# Exploring a minibinder for an Impact N-terminal domain-containing protein

The target is an Impact N-terminal domain-containing protein from Opisthokonta.

Target sequence: LPTIHHGQSIIDRKSEFQGHLASICHQKQVQMVVNKLKENNKINSAKHNIVAYRLETGDGKVIGDSFDDGEHQAVGRMLHVLEQIDARNVMVVVIRWFGNILLGPDRFKPINTCTGDILEEHGY

Starting binder: PILELPTIFDMAKAAETSGEQERAIEGLVLLYKNSNAEMQRRVVKVIEKFAKKWGLSADAIKARLNQ

Structure prediction before any mutation:
């Protein structure tokens, strides 16, 4: 199980967003990290989690994917952040706790900020 | 005490004086000297970011990594 790093939370109109980062070397580690995060009761109760990763395989190819449990429009945007900086062998999870105010499209900014900030903090 | 990269990053981000900048640089140099090649590359990327932010020579800071 890779070490999981936890970023600072961002509060935006009562919603809380928090990024989590792990260095990974294999696609199977992505679900292991997600499962480990969900052992925390606060994270497990969160409204949404969005995951993106990029890996360099042994033949030099880069694979990446993203997925979510309800933030359909956010998945491609997080993966795009990783692609723009050419981050490799890393995954990011953004957790959102809903604050009873619908943010609509404005929710993408804090999601992307969490992703970019934790990647920069870890030198990606 | 052992510093981790995100902790040093936060110190550098908060630095307002040349003394605070120097303490962050010392932390980056120390981390680099005690790290494997992958972490060393990540440290160098952070050095480049803050050298640009502070108007300092990244090459001058990088010269300290091997002293």
């Amino acid at each position: 199980l890779p070490t999981i790093h936890h970023g600072q939370s961002i509060i935006d109109r009562k919603s809380e967003f928090q990024g989590h980062l792990a260095s990974i070397c294999h696609q199977k580690q992505v679900q292991m990290v997600v499962n480990k995060l969900k052992e925390n009761n606060k994270i497990n109760s969160a409204k949404h989690n969005i995951v993106a990763y990029r890996l360099e395989t042994g033949d030099g190819k880069v694979i990446g994917d993203s997925f979510d449990d309800g933030e359909h429009q956010a998945v491609g945007r997080m993966l795009h952040v990783l692609e723009q900086i050419d981050a490799r062998n890393v995954m990011v999870v953004v957790i959102r706790w809903f604050g009873n105010i619908l943010l609509g499209p404005d929710r993408f900014k804090p999601i992307n900020t969490c992703t970019g900030d934790i990647l920069e903090e870890h030198g990606y | 005490p052992i510093l981790e990269l995100p902790t040093i990053f936060d110190m550098a981000k908060a630095a307002e004086t040349s003394g605070e900048q120097e303490r962050a640089i010392e932390g980056l140099v120390l981390l680099y000297k005690n790290s494997n090649a992958e972490m060393q590359r990540r440290v160098v990327k952070v050095i480049e970011k803050f050298a640009k932010k502070w108007g300092l020579s990244a090459d001058a800071i990088k010269a300290r990594l091997n002293q």

Every structure and binding outcome here is computed, not measured.

## Asp10Asn

What happens when Asp10, in the binder's first helix, becomes asparagine?

Result: The swap is predicted to stabilize the complex greatly, and this mutant becomes the incumbent. The starting design has no reliable placement on the target, whereas Asn10 sits lightly against target Glu121. Removing a negative charge beside that glutamate probably relieves repulsion.

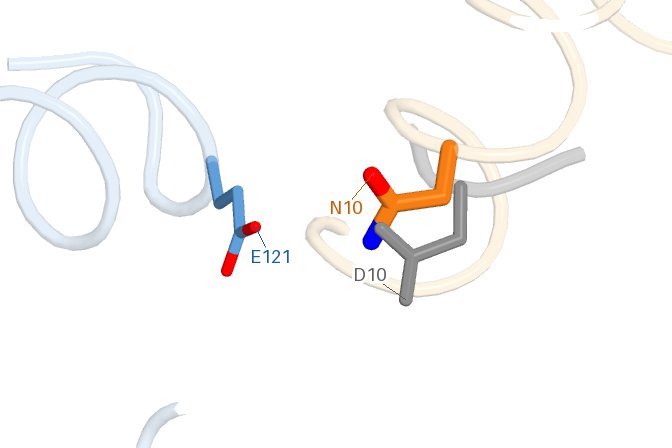
Asp10Asn beside target Glu121, with the old side chain gray, the new one orange and target residues blue. Here and below, any dashes link polar atoms that lie close in one sampled model; the text goes by what most predictions agree on, which may be fewer bonds.

## Leu5Phe, Lys45Gln and Val46Glu

How does the binder fare with Leu5Phe in helix 1 plus Lys45Gln and Val46Glu in helix 3?

Result: The trio is predicted to be very harmful and is dropped. In the incumbent, Leu5 rests against target His122, Lys45 lies along target Tyr124 and hydrogen-bonds to its backbone, and Val46 grazes target Glu120 and Gly123. The mutant has no dependable pose. A new acid near Glu120 may be unwelcome, but any of the swaps could be responsible.

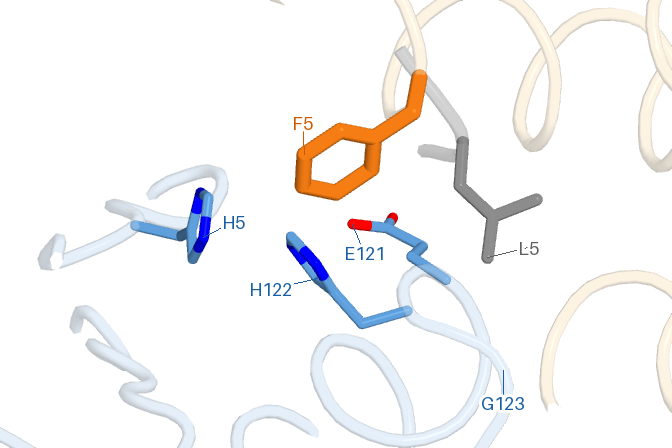
Leu5Phe overlaid on the earlier pose, near target His5, Glu121, His122 and Gly123.

## Phe9Tyr, Val46Thr and Lys49Arg

What follows from Phe9Tyr in helix 1 together with Val46Thr and Lys49Arg in helix 3?

Result: This set is predicted to be helpful, and all three swaps carry forward. Tyr9 keeps phenylalanine's packing against target Glu120 and Glu121 and adds a hydrogen bond to Glu120. Arg49 retains lysine's salt bridge to Glu120, while also packing against it and hydrogen-bonding to the target's Tyr124 backbone. Thr46 brushes only target Gly123. The added polar bonds plausibly explain the gain, though no swap can take sole credit.

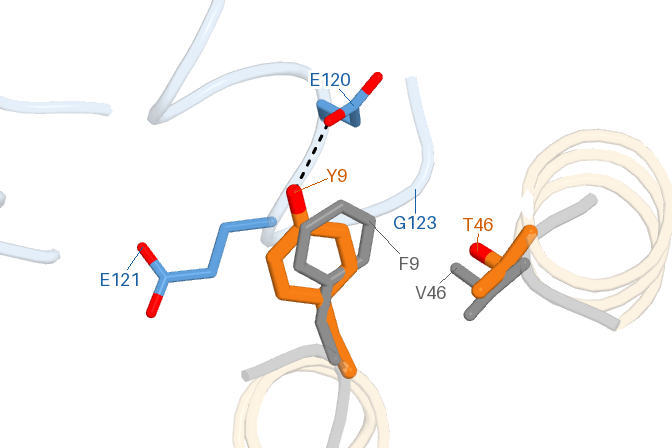
Phe9Tyr and Val46Thr with target Glu120, Glu121 and Gly123.

## Pro6Ser and Tyr9Asp

How does helix 1 respond to Pro6Ser and Tyr9Asp?

Result: Together they are predicted to destabilize the complex severely, so the incumbent stays. Binder Pro6 nestles against target Glu121 and His122, and Tyr9 covers Glu120 and Glu121. Without these rings, no convincing pose emerges. Lost packing may contribute, as may an aspartate facing glutamates.

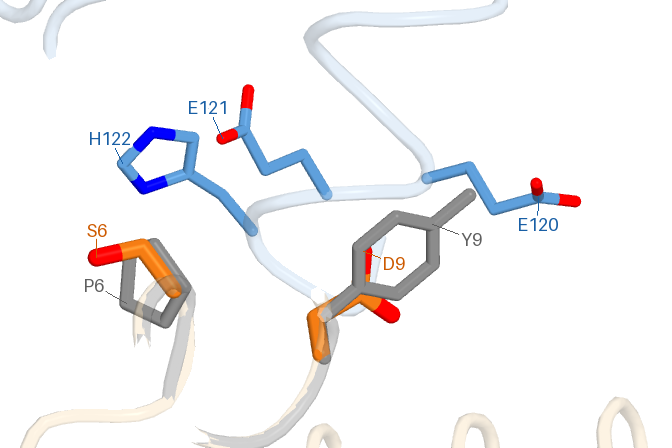
Pro6Ser and Tyr9Asp overlaid on the earlier pose, with target Glu120, Glu121 and His122.

## Leu5Val

What does Leu5Val do on its own?

Result: A large destabilization of the complex is predicted, and leucine is kept. Binder Leu5 leans on target His122, but the valine mutant finds no reliable position. Valine is also hydrophobic, yet shorter and branched nearer the backbone, so it may not fit against the histidine.

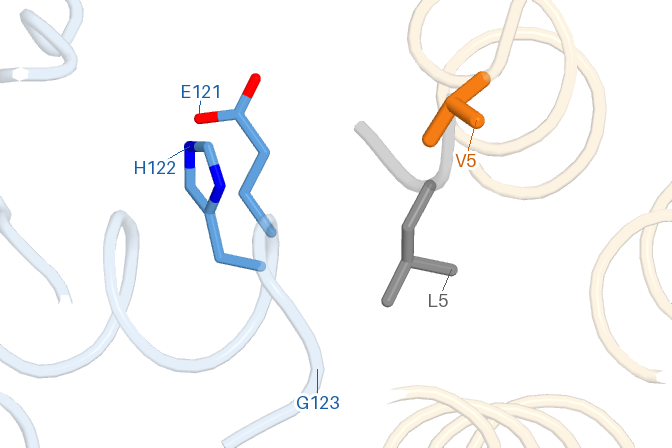
Leu5Val overlaid on the earlier pose, beside target Glu121, His122 and Gly123.

## Leu5Val, Asn10Arg and Ala14Gly

What if Leu5Val comes with Asn10Arg and Ala14Gly, also in helix 1?

Result: The combination is predicted to be strongly harmful and is set aside. The incumbent's Asn10 now hydrogen-bonds to target Glu121 and its Leu5 meets His122, while Ala14 has no lasting contact. The mutant's placement is uncertain. Since Leu5Val alone does comparable damage, little can be concluded about the other swaps.

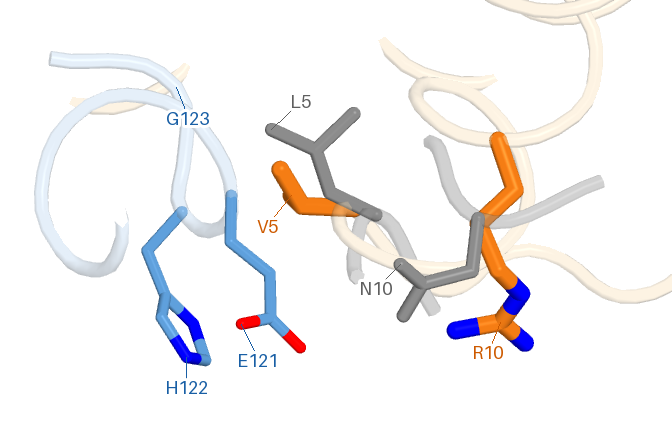
Leu5Val and Asn10Arg with target Glu121, His122 and Gly123.

## Asn10Ile

How does isoleucine compare with asparagine at binder position 10?

Result: Asn10Ile is predicted to destabilize the complex sharply, and the incumbent stands. Asparagine's amide donates a hydrogen bond to target Glu121. Isoleucine's side chain cannot, and the mutant lacks a trustworthy pose. Together with the starting aspartate, this suggests that the position favors a neutral hydrogen-bond donor.

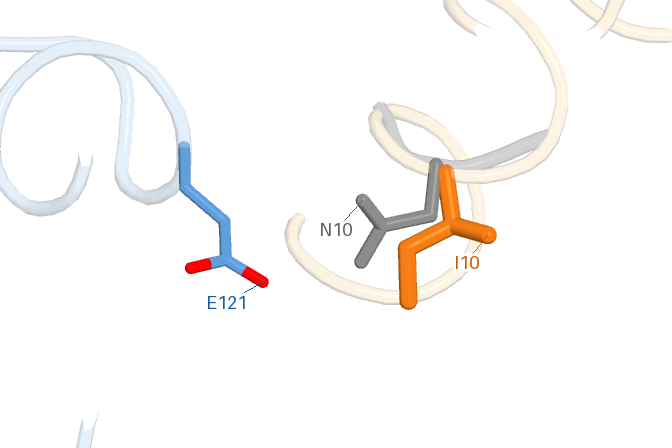
Asn10Ile overlaid on the earlier pose, next to target Glu121.

## Tyr9Arg, Arg42Ile and Lys45Gln

What comes of Tyr9Arg in helix 1 with Arg42Ile and Lys45Gln in helix 3?

Result: These swaps are predicted to be highly harmful, and none is retained. Binder Arg42 hydrogen-bonds to the target's His122 backbone and to Tyr124, and packs against Gly123 and Tyr124. Lys45 also lies on Tyr124, now bonding to the target's Ile85 backbone. Replacing both, along with the Tyr9 ring over the glutamates, leaves no credible pose, perhaps because both helices lose anchors.

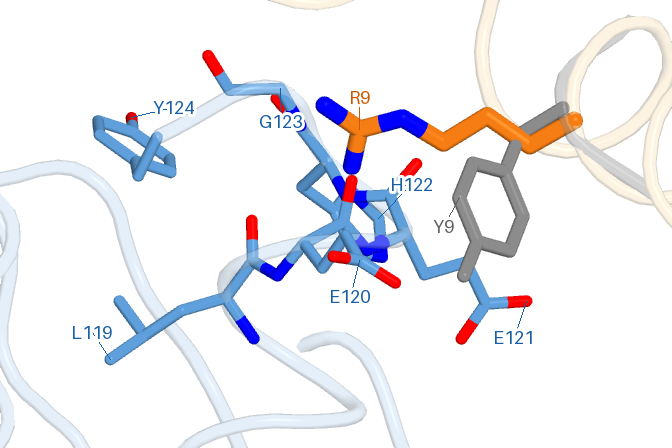
Tyr9Arg overlaid on the earlier pose, with the target stretch from Leu119 to Tyr124.

## Pro6His and Tyr9Lys

How do Pro6His and Tyr9Lys affect the binder?

Result: Considerable harm is predicted, leaving the incumbent in place. The fit of Pro6 against target Glu121 and His122, and of Tyr9 against Glu120 and Glu121, gives way to an undefined pose. Lysine complements the glutamates' charge, but that apparently cannot make up for the altered shapes at these positions.

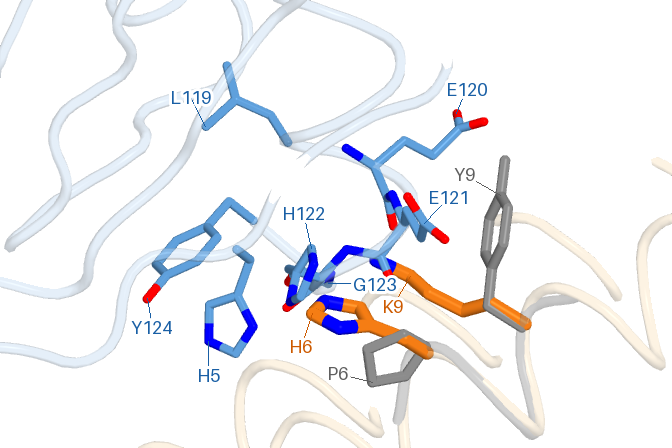
Pro6His and Tyr9Lys overlaid on the earlier pose, with target His5 and Leu119 through Tyr124.

## Arg42Lys and Lys45Glu

What is the effect of Arg42Lys and Lys45Glu in helix 3?

Result: The pair is predicted to destabilize the complex heavily and is discarded. Binder Arg42 and Lys45 both rest on target Tyr124, bonding to the backbones of His122 and Ile85 respectively. The mutant has no settled pose. Lysine lacks arginine's broad hydrogen-bonding head, and glutamate cannot donate to a backbone carbonyl, so either swap could matter.

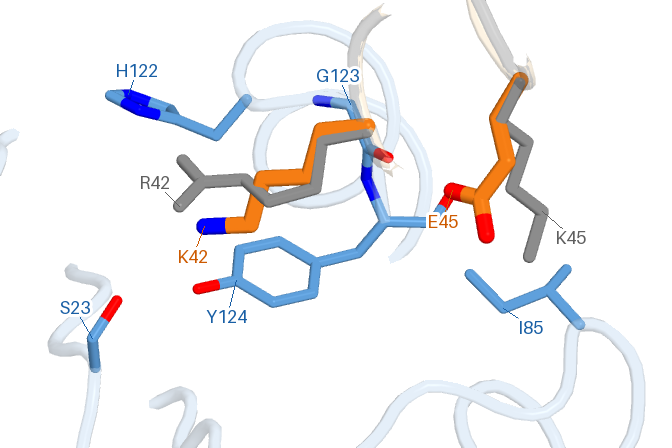
Arg42Lys and Lys45Glu overlaid on the earlier pose, with target Ser23, Ile85, His122, Gly123 and Tyr124.

## Arg49Met

What changes when binder Arg49 becomes methionine?

Result: This swap is predicted to be harmful, so arginine remains. Met49 still packs against target Glu120, but the salt bridge and the hydrogen bond to the Tyr124 backbone disappear. Arginine's charged tip therefore seems to contribute something that a long nonpolar chain cannot.

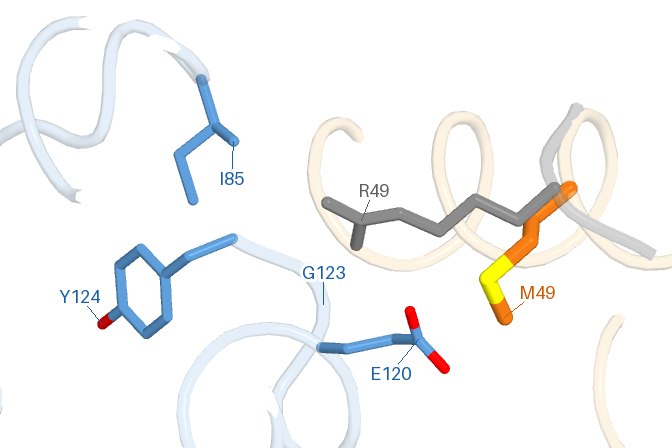
Arg49Met with target Ile85, Glu120, Gly123 and Tyr124.

## Leu31Lys and Lys53Arg

How does the design fare with Leu31Lys in helix 2 and Lys53Arg in helix 3?

Result: The two are predicted to stabilize the complex, making this mutant the incumbent. Binder position 31 has no persistent target contact either way. Lys53 has none either, but Arg53 forms a salt bridge with target Glu120. That bridge is the likelier explanation, although the swaps are not tested separately.

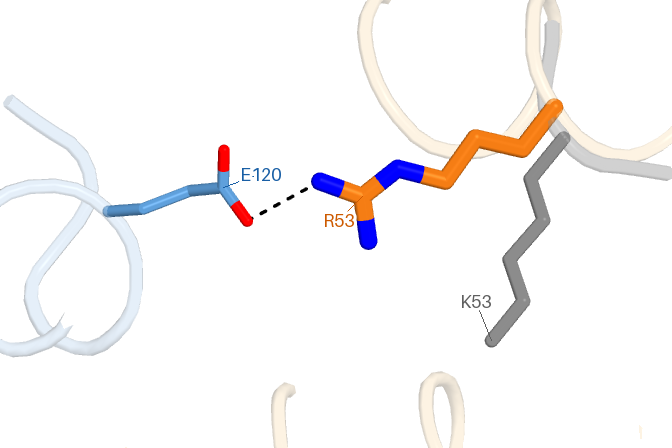
Lys53Arg with target Glu120.

## Leu5Met, Glu38His and Arg49Lys

What happens with Leu5Met in helix 1 and Glu38His and Arg49Lys in helix 3?

Result: The mutant is predicted to destabilize the complex badly and goes no further. Binder Glu38 only skims target Asn89 and Tyr124, whereas Leu5 sits firmly on His122 and Arg49 links Glu120 to Tyr124. No reliable pose survives. Positions 5 and 49 are the likelier causes, given their closer contacts.

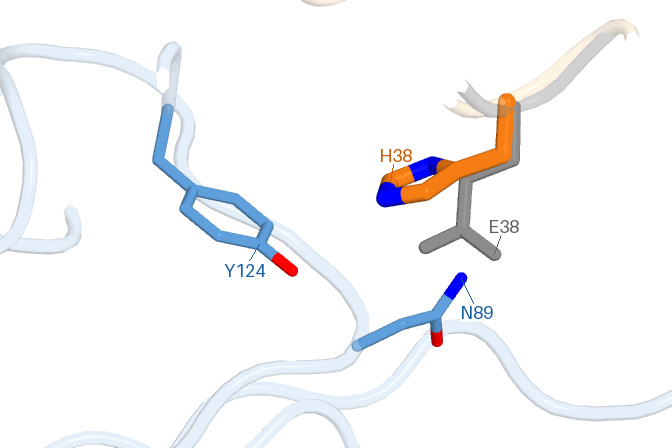
Glu38His overlaid on the earlier pose, near target Asn89 and Tyr124.

## Leu5Val with Lys31 and Arg53 present

What does Leu5Val do in the updated incumbent?

Result: Again it is predicted to be very harmful, and Leu5 stays. Leucine's contact with target His122 is replaced by an uncertain pose. The added salt bridge from binder Arg53 apparently cannot compensate for a poorer fit here.

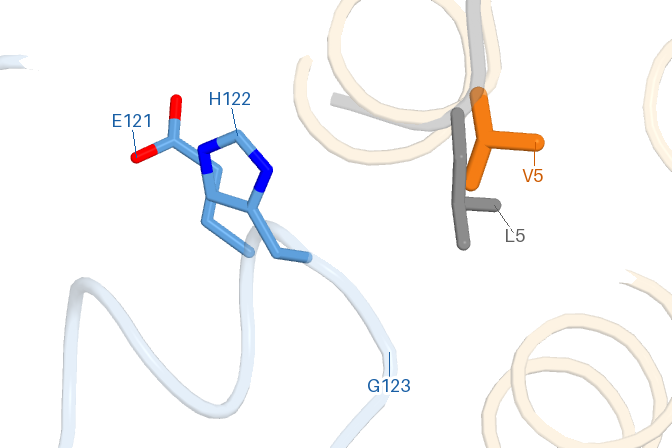
Leu5Val overlaid on the earlier pose, with target Glu121, His122 and Gly123.

## Lys45Phe

How does an aromatic ring fare at position 45 of the binder?

Result: Lys45Phe is predicted to destabilize the complex and is not adopted. Lysine hydrogen-bonds to the target's Ile85 backbone and lies against Tyr124, while phenylalanine merely grazes Gly123. A slender chain with a donor at its tip seems to suit this spot better.

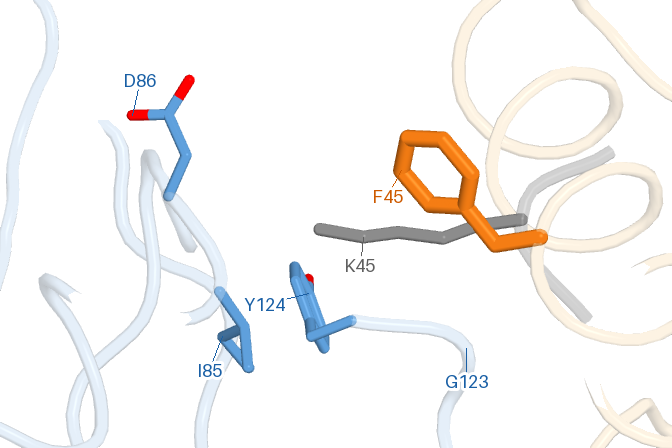
Lys45Phe with target Ile85, Asp86, Gly123 and Tyr124.

## Gly27Ala

What does Gly27Ala do in the binder's second helix?

Result: The swap is predicted to be harmless but brings no clear gain, so the incumbent keeps glycine. Neither residue makes a lasting contact with the target, which fits the essentially unchanged outcome.

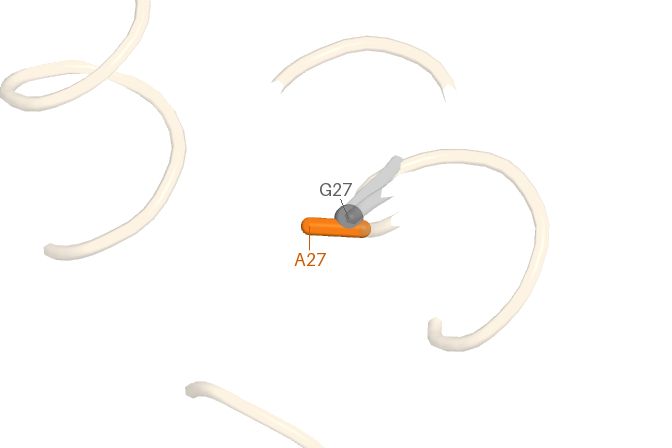
Gly27Ala, with no target residue near enough to be drawn.

## Lys45Arg and Arg49Lys

What if binder positions 45 and 49 exchange their lysine and arginine?

Result: The exchange is predicted to be severely harmful and is rejected. Arg45 only brushes target Ile85, Asp86, Gly123 and Tyr124, losing lysine's hydrogen bond and close packing. Lys49 still rests on Glu120, but without the salt bridge or the bond to Tyr124. Net charge is unchanged, so side-chain geometry probably makes the difference.

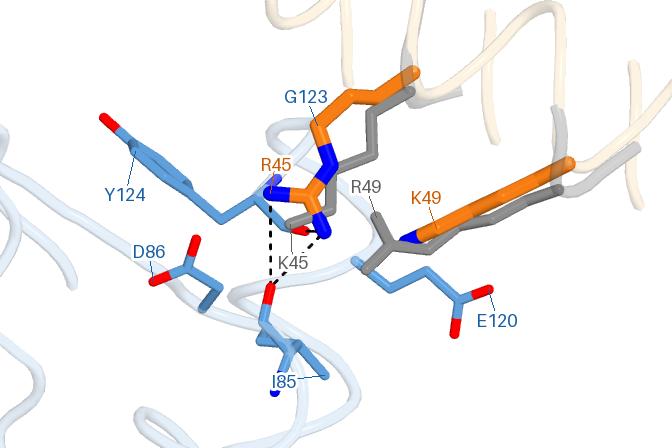
Lys45Arg and Arg49Lys with target Ile85, Asp86, Glu120, Gly123 and Tyr124.

## Leu5Ala, Tyr9Phe and Arg49Pro

What follows from Leu5Ala and Tyr9Phe in helix 1 with Arg49Pro in helix 3?

Result: Major destabilization of the complex is predicted, and the incumbent holds. The mutant has no dependable pose. Alanine trims the chain that meets target His122, phenylalanine lacks the hydroxyl that bonds to Glu120, and proline removes Arg49's polar links and may distort the helix. Their shares cannot be separated.

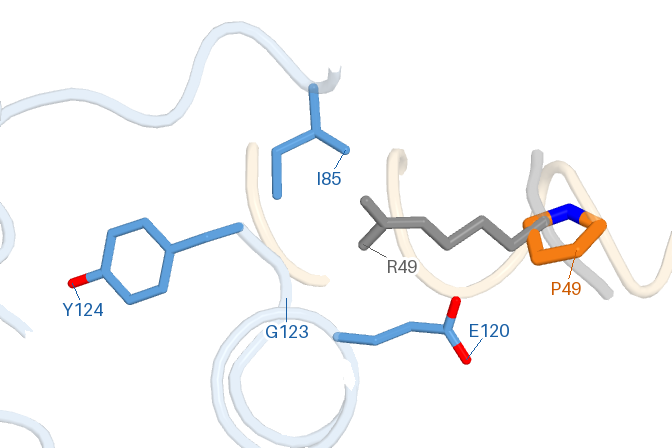
Arg49Pro overlaid on the earlier pose, with target Ile85, Glu120, Gly123 and Tyr124.

## What this target wants from a binder

The best design carries Phe9Tyr, Asp10Asn, Leu31Lys, Val46Thr, Lys49Arg and Lys53Arg. It is predicted to bind far better than the start, with a confidently modelled interface.

Final binder: PILELPTIYNMAKAAETSGEQERAIEGLVLKYKNSNAEMQRRVVKTIERFAKRWGLSADAIKARLNQ

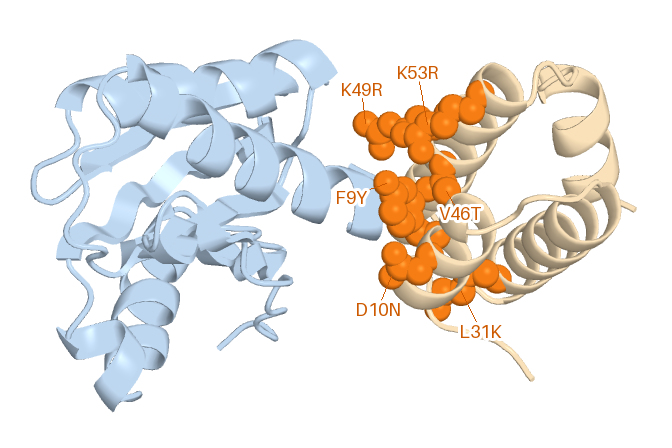
The whole final complex, with the target pale blue, the binder pale orange and side chains that differ from the start as orange spheres.

The predictions favor a binder that grips target Glu120 through Tyr124 with helices 1 and 3. In helix 1, they favor Leu5 and Pro6 packed against target His122, Tyr9 covering both glutamates and bonding to Glu120, and the neutral donor Asn10 facing Glu121.

In helix 3, they favor long, positively charged donors: Arg42 for target His122, Gly123 and Tyr124, Lys45 for the Ile85 backbone and Tyr124, and Arg49 and Arg53 for Glu120. The support for Pro6, Tyr9, Arg42 and Arg53 comes from contacts and combined swaps, so it is less direct.

The predictions argue against valine at binder position 5, aspartate or isoleucine at 10, and nonpolar replacements at 45 or 49. They also caution against placing acids near the target's glutamates or treating lysine and arginine as interchangeable.